# A minibinder against a Lokiarchaeota DED domain-containing protein

The surface covered by this binder was almost entirely helical: a patch of methionine, isoleucine and valine, bordered by amide side chains and by charges of both signs. It belonged to a DED domain-containing protein from a Candidatus Lokiarchaeota archaeon, of which the sequence below may be a single domain.

Target: MFEDNEEVEIEALNLIDRGDDLVAQGKGKKAIDLYERAAQKYLELGSYIKIDELFIKISSIISKFKNNIQATYRLRSIVRKTEELGLKEISAKLLMQLGDLAYKMRDYETAAQSWKQASGHFGDLNDEDFSALSAKLLIKAGEAFERTTTDRDEGERLMIQGVMRINQVDKKYRKEEQRALKLLNMDEYEASAEKFINISNYFNRAFNNLDELSDTPDNGEIMKNIKSRLLHLQGEYLLVGALSLRASENRTFNPRIKQLGNQSLELLKESIDQLKGISDPTKLDKEDILRLTFDTMLLSIVEGMLGEEQLNPLEFLLADIENKIIIKKIKKSKFFQLSERIEQVGIQNSLDELESLSLGHLNKVKNILISLFR

Starting binder, 72 residues: MNYEGLTEKEILRIVLKNARELVEKAGKIESEELYDLQMQLLALYDNPDSTVEQKIEVNDKIEALIAREEAK

Backbone model:
Amino acid sequence: MFEDNEEVEIEALNLIDRGDDLVAQGKGKKAIDLYERAAQKYLELGSYIKIDELFIKISSIISKFKNNIQATYRLRSIVRKTEELGLKEISAKLLMQLGDLAYKMRDYETAAQSWKQASGHFGDLNDEDFSALSAKLLIKAGEAFERTTTDRDEGERLMIQGVMRINQVDKKYRKEEQRALKLLNMDEYEASAEKFINISNYFNRAFNNLDELSDTPDNGEIMKNIKSRLLHLQGEYLLVGALSLRASENRTFNPRIKQLGNQSLELLKESIDQLKGISDPTKLDKEDILRLTFDTMLLSIVEGMLGEEQLNPLEFLLADIENKIIIKKIKKSKFFQLSERIEQVGIQNSLDELESLSLGHLNKVKNILISLFR
Amino acid sequence: MNYEGLTEKEILRIVLKNARELVEKAGKIESEELYDLQMQLLALYDNPDSTVEQKIEVNDKIEALIAREEAK
């Protein structure tokens, strides 16, 4: 048994060495077969880290093929093999590569089918960290199907499913929020804050998967809206967590409160920047303007909590906005008007107006927020 | 709604496009009722026996609820 495993690993290492030699000679296409055989040897050994490394090498070699048709044939073959071996995450990543390649070739049906299939594999992993990426792949598949003349209805259906899955991202943490509030009501301030921070961390992982697992930049207006929502939720829950620590009146938490506040500030700035990045003003509806101005008000609140003026929230919001209709809508928002009052007379003199507003998730800790500035 | 004079295929295309736009707006609004309506719509698209009329009915409910929430 030990000799058999050691012999299998030696065979795998020899295959890799031969493959590396072929790559060095410019014979990458031949190296792929050797790396695939080495991956099967490591599968017998249960060494999944080595398998992942080998498929990264294979993916890199195929990305350099001059013949795109040959590249698609090779990717399809390898996807089939990895699916047969049950390597779903690897199969999904290869399908993303195939989809991206097909899209560049204007083969929109192949691109759409590849991205739809990748989404299915990520969904089958039952890992919440891939939920947003799985939804993004459905949206990309839908957009690619809409470029076909025969599959536009399937495209719309996938778009609906993808957007609905994104809309569900925050619903998984309703029970955790209720548990955090129960702890807060029991004066378990640190435990409550850690649950709110964990909710923010979930949205952070969802956001990072959208960026880190895709090879293509996403400049779509829908994705900017989704990214803004995820950044907003992260920033808001960190602020709620900081306020929960503040309610303890334990000064040893002051460095942690400052850390959370600074993180919240940066996330809210990024949320605003994502919405400001939408170039077509007809795509910014009433709810977008409300969130944009709400996050600007939150910048003022966070700066007030920190006791530091790091930026001017109103100047940050309005910077580089050229559309006069959008500026007019922004200035009519009650959240923008509160931000103006806070700049003019300070947050302490604005508490009656702040108390009268609906503050989203901050409503759950509104008394703590108001007490902070009294 | 104005579906008069349209084929069933033409109606379905309009209904799908409208549903996409409604679900995009719905995601921006915190509403349990709106979430439940979206889940009903997804179930209809997963059901091969569902009718275009059923999809229109749910679209209309979503649109009405969005309008109510935006008026607040």

The binder's first two helices lay across the target's hydrophobic Met159, Ile160, Val163 and Met164. The end of its first helix and the following loop approached the target's acidic Asp285, Glu287 and Asp288, while its third helix made little contact.

Structures and outcomes were computed rather than measured, with each swap judged by how favorable the predicted interface appeared.

## Glycine 27 to methionine, tyrosine 35 to tryptophan, alanine 71 to serine

The first variant changed glycine 27 to methionine, tyrosine 35 to tryptophan and alanine 71 to serine, and it came out behind the starting design in the prediction. The binder's Gly27 had grazed the target's Asn167 and Arg229 from the first helix, and Tyr35 had rested against the target's Gln168 and Lys171 from the second. Ala71, in the third, had no lasting contact.

The variant could not be placed reliably on the target. Added bulk at 27 or 35 may have crowded the interface, but no single swap could be blamed. None was kept.

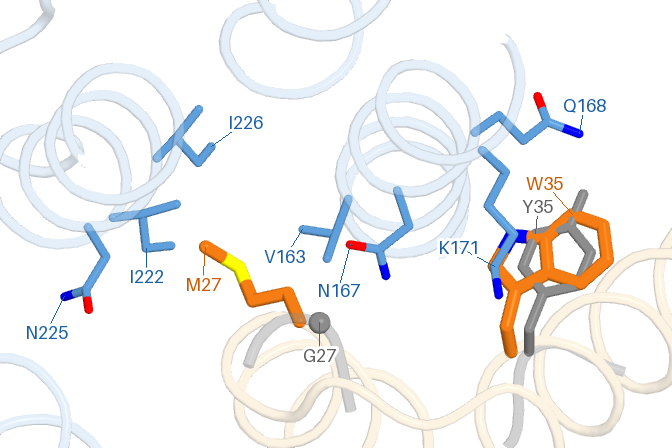
Glycine 27 to methionine and tyrosine 35 to tryptophan, with old side chains gray, new ones orange, and target residues including Asn167, Gln168 and Lys171 blue. Only one of the repeated predictions is pictured each time, with dashes for its possible hydrogen bonds; the description keeps to bonds found in a majority of the models.

## Lysine 28 to tyrosine

With lysine 28 changed to tyrosine, the binder was predicted to bind more weakly. Lys28, at the end of the first helix, had formed salt bridges with the target's Asp285 and Asp288 and lain against Glu287. A neutral ring cannot pair with those charges, which probably explained why no dependable binding mode emerged. Lysine stayed.

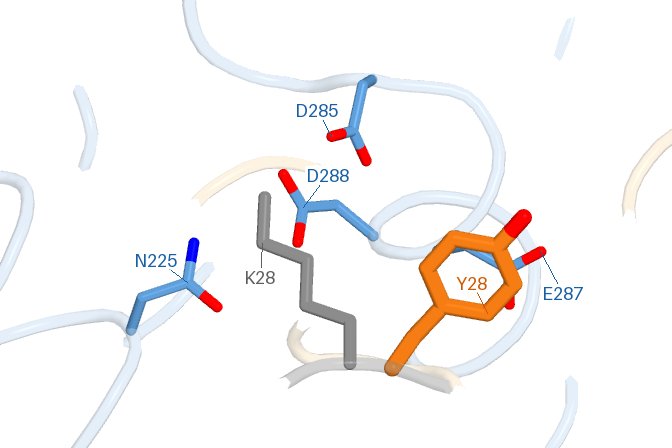
Lysine 28 to tyrosine, overlaid on the earlier pose beside the target's Asp285, Glu287 and Asp288.

## Glutamate 24 to glutamine, glycine 27 to methionine, methionine 39 to arginine

Swapping glutamate 24 to glutamine, glycine 27 to methionine and methionine 39 to arginine put the variant behind in the prediction. Glu24, in the binder's first helix, had leaned on the target's Val163 and Ile222. Gly27 had made only glancing contact, and Met39, in the second helix, had just brushed the target's Met164 and Gln168.

The new complex was too uncertain to separate the effects of greater bulk and altered charge, and the starting design was retained.

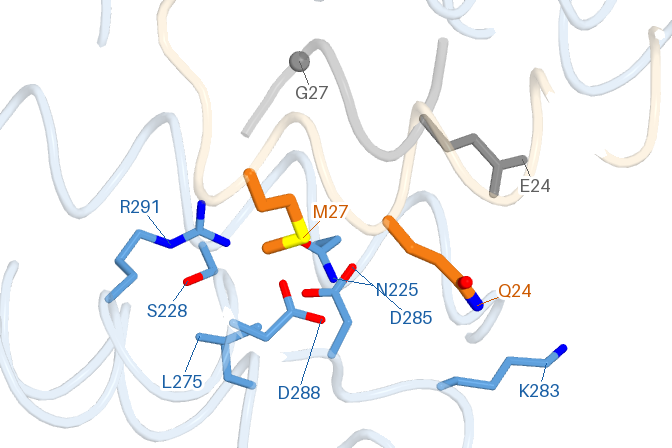
Glycine 27 to methionine and glutamate 24 to glutamine, overlaid on the earlier pose with the target's Asn225, Asp285, Asp288 and Arg291.

## Arginine 20 to serine

Changing arginine 20 to serine gave a variant predicted to bind far more weakly. From the first helix, Arg20 had made salt bridges to the target's Glu146 and Glu156 while lying along Met159 and Ile160. Arginine suits such a boundary, offering a hydrocarbon stem and a charged tip. Serine presumably could replace neither, and the variant, which found no convincing position, was dropped.

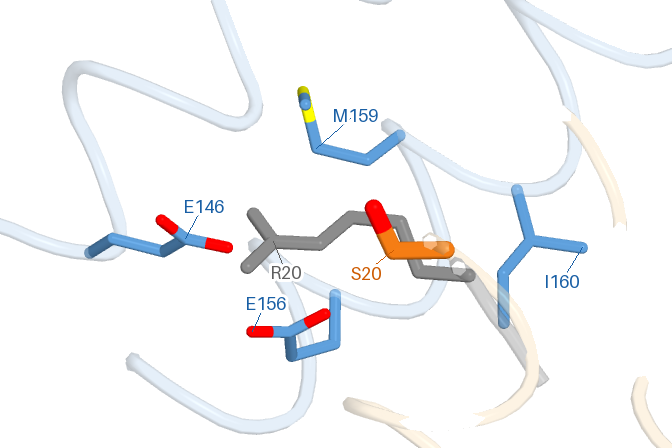
Arginine 20 to serine, overlaid on the earlier pose with the target's Glu146, Glu156, Met159 and Ile160.

## Tyrosine 45 to methionine

The swap of tyrosine 45 to methionine came out far behind in the prediction. Tyr45, in the second helix, had covered the target's Arg157 and Ile160, whereas the variant's placement was unresolved. Methionine is hydrophobic, but its flexible chain may have been a poor substitute for a broad, rigid ring. Tyrosine was kept.

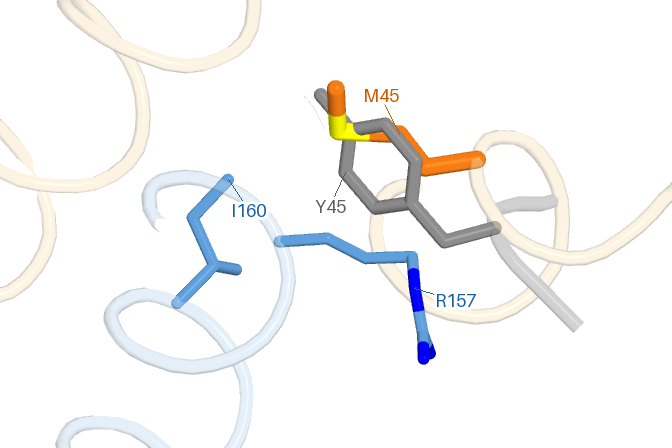
Tyrosine 45 to methionine, overlaid on the earlier pose with the target's Arg157 and Ile160.

## Alanine 19 to leucine, glutamate 32 to alanine, tyrosine 35 to tryptophan

A variant combining alanine 19 to leucine, glutamate 32 to alanine and tyrosine 35 to tryptophan was predicted to bind much more weakly. The binder's Ala19, in the first helix, had lightly touched the target's Ile160. In the second helix, Glu32 had paired with the target's Arg174, and Tyr35 had lain on Gln168 and Lys171.

No trustworthy arrangement emerged. The lost salt bridge, either enlarged side chain or their combination could have been responsible. The starting sequence remained the best design so far.

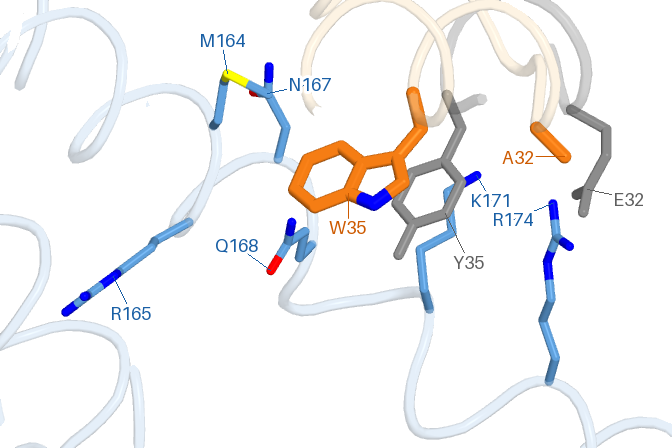
Tyrosine 35 to tryptophan and glutamate 32 to alanine, overlaid on the earlier pose with the target's Gln168, Lys171 and Arg174.

## Leucine 12 to tyrosine

Changing leucine 12 to tyrosine gave a variant predicted to bind far more tightly. Leu12, in the first helix, had skimmed the target's Asp153, and Tyr12 touched the target's Arg157 just as lightly. Elsewhere, the binder's Leu42 gained contact with the target's Arg165, and its Tyr45 with Met164.

The new ring's own contact did not explain so large a gain, though it may have helped the second helix settle against the target. This became the best design so far.

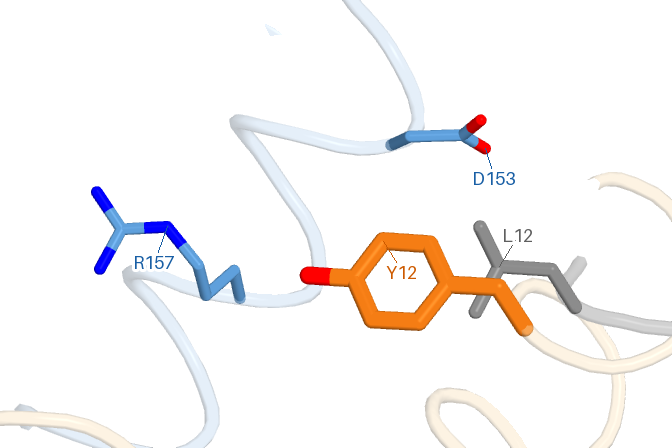
Leucine 12 to tyrosine, with the target's Asp153 and Arg157.

## Leucine 65 to glutamate

On the design carrying Tyr12, leucine 65 to glutamate came out ahead in the prediction. Neither side chain at this third-helix position made steady contact with the target, so the contacts offered no explanation. Glu65 was carried forward with Tyr12.

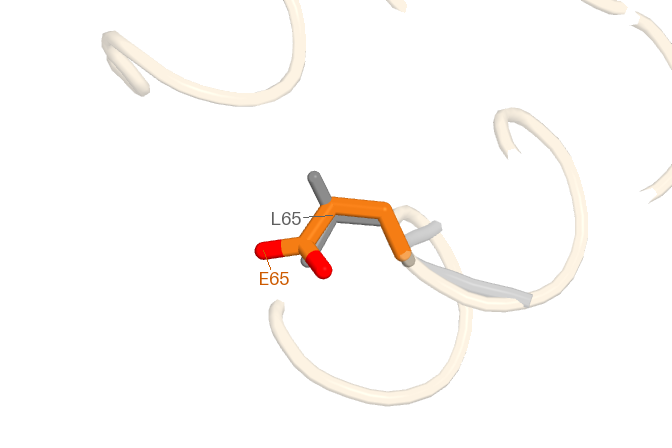
Leucine 65 to glutamate, with no target residue near enough to draw.

## Methionine 39 to arginine

Made alone, the swap of methionine 39 to arginine fell behind the best design so far in the prediction. Met39 had by now settled against the target's Gln168. Arg39 hydrogen-bonded to that residue but brought its positive charge near the target's Lys171. The binder's Lys28 also lost its salt bridge to Asp285 and its contact with Glu287, and its Glu24 left Val163.

Repulsion and these losses seemed to outweigh the new hydrogen bond, and the variant was set aside.

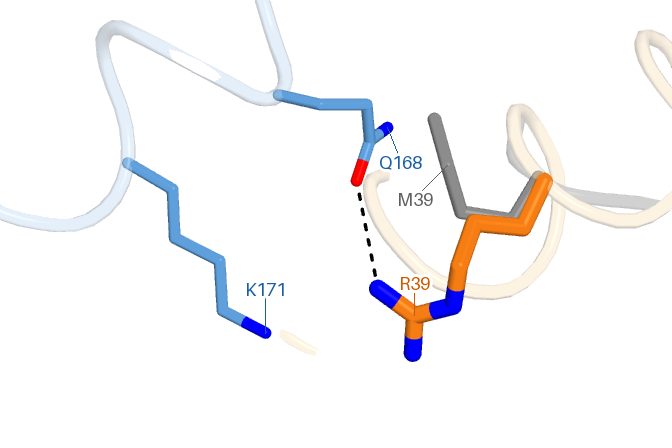
Methionine 39 to arginine, with the old binder overlaid on the new pose beside the target's Gln168 and Lys171.

## Glutamine 38 to leucine

Far weaker binding was predicted for glutamine 38 to leucine. Gln38, in the second helix, had hydrogen-bonded to the target's Asn167. Leucine, which lacks a polar side chain, lay against Met164 instead. The binder's Val23 also lost its backbone hydrogen bond to Asn167, and its Ala19 lost contact with Ile160. Hydrophobic contact apparently could not replace the polar anchoring around Asn167, and glutamine stayed.

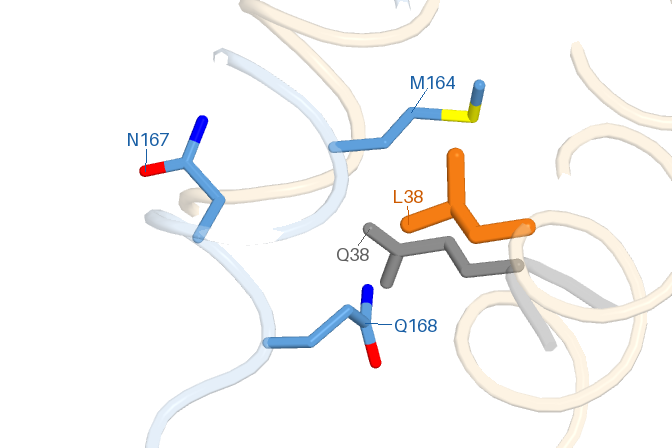
Glutamine 38 to leucine, with the target's Met164, Asn167 and Gln168.

## Glutamate 30 to leucine

The variant with glutamate 30 changed to leucine came out far behind in the prediction. Glu30, in the loop after the first helix, had paired with the target's Lys171 at the start but only grazed His361 in the best design so far.

That faint contact did not account for the loss, and the variant had no reliable placement. An exposed loop may simply have tolerated leucine poorly. Glutamate was retained.

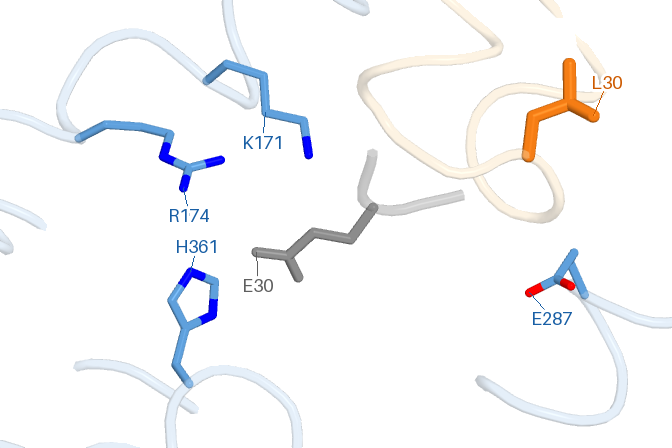
Glutamate 30 to leucine, overlaid on the earlier pose with the target's Lys171, Arg174, Glu287 and His361.

## Isoleucine 14 to alanine, glutamate 24 to glutamine, methionine 39 to arginine

Together, isoleucine 14 to alanine, glutamate 24 to glutamine and methionine 39 to arginine produced a variant predicted to bind more tightly. Position 14, in the first helix, had no steady target contact before or after. Gln24 stayed against the target's Ile222 but gave up Val163, and Arg39 only brushed the target's Gln168.

Arg39 alone had been unfavorable, so the gain presumably depended on one or both of its companions, although the contacts did not show how. The result also cast suspicion on Met27 in the earlier variant containing Gln24 and Arg39, though the backgrounds differed. All three swaps were carried forward.

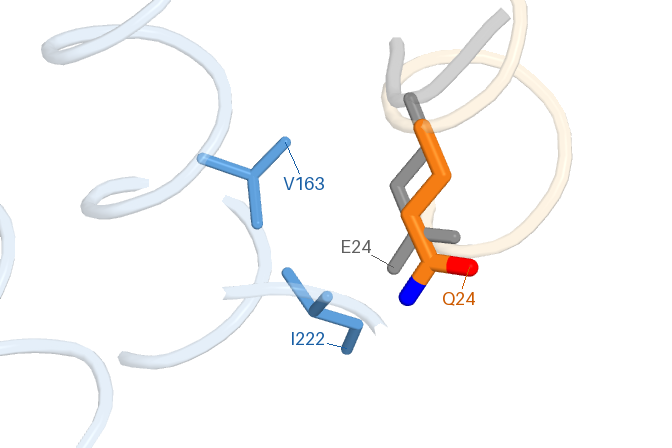
Glutamate 24 to glutamine, with the target's Val163 and Ile222.

## Glutamine 24 to aspartate

Swapping glutamine 24 to aspartate left the variant far behind in the prediction. The binder's Gln24 had rested on the target's Ile222, whereas Asp24 made only slight contact with Val163. Both glutamate and glutamine had reached Ile222, so the shorter side chain, perhaps along with aspartate's lower preference for helices, was a likelier cause than charge alone. Glutamine was kept.

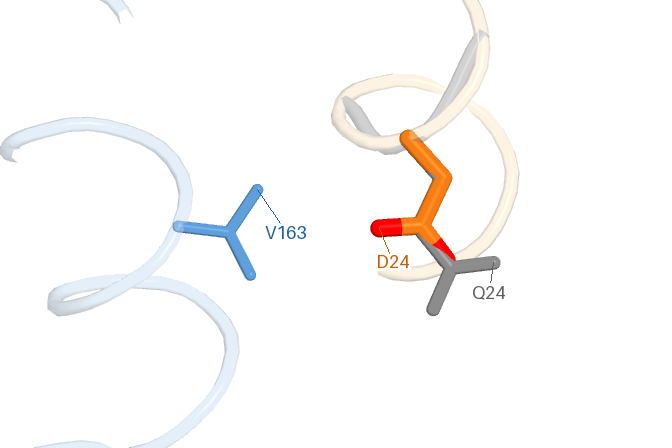
Glutamine 24 to aspartate, with the old binder overlaid on the new pose beside the target's Val163.

## The resulting design

The best design overall carried leucine 12 to tyrosine, isoleucine 14 to alanine, glutamate 24 to glutamine, methionine 39 to arginine and leucine 65 to glutamate. Its interface was modelled with confidence, and it was predicted to bind far more tightly than the starting design.

Final binder: MNYEGLTEKEIYRAVLKNARELVQKAGKIESEELYDLQRQLLALYDNPDSTVEQKIEVNDKIEAEIAREEAK

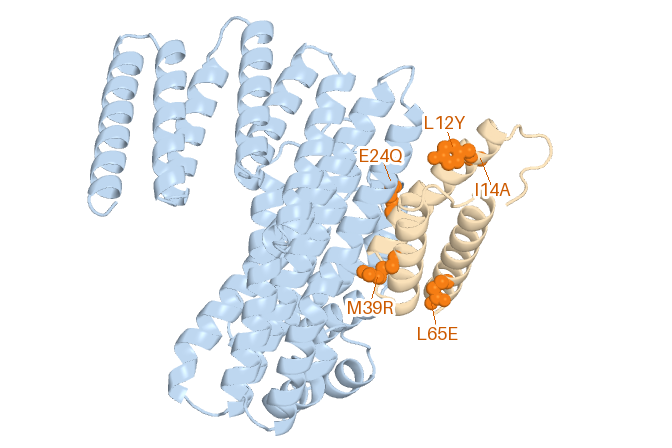
The whole final complex, with the target pale blue, the binder pale orange and the side chains that differ from the start as orange spheres.

## What this target wants from a binder

The predictions favored a hydrophobic center held between specific polar contacts. The binder's Leu16, Ala19, Val23, Leu41, Leu42 and Tyr45 covered the target's patch around Ile160, Val163 and Met164. Single swaps supported an aromatic ring at 45, long positive side chains at 20 and 28 facing the acidic clusters, and an amide at 38 for the target's Asn167. They also favored tyrosine at 12, glutamate at 30 and 65, and enough length at 24 to reach the target's Ile222. Salt bridges from the binder's Arg13 and Glu32 lined the rim, though neither was tested alone.

The predictions argued against shortening 20 or 24, replacing the charge at 28 with a ring, or putting leucine at 30 or 38. Extra bulk at 19, 27 and 35 appeared only in losing combinations and remained suspect. Arginine at 39, near the target's Lys171, fell behind alone and came out ahead only alongside other swaps.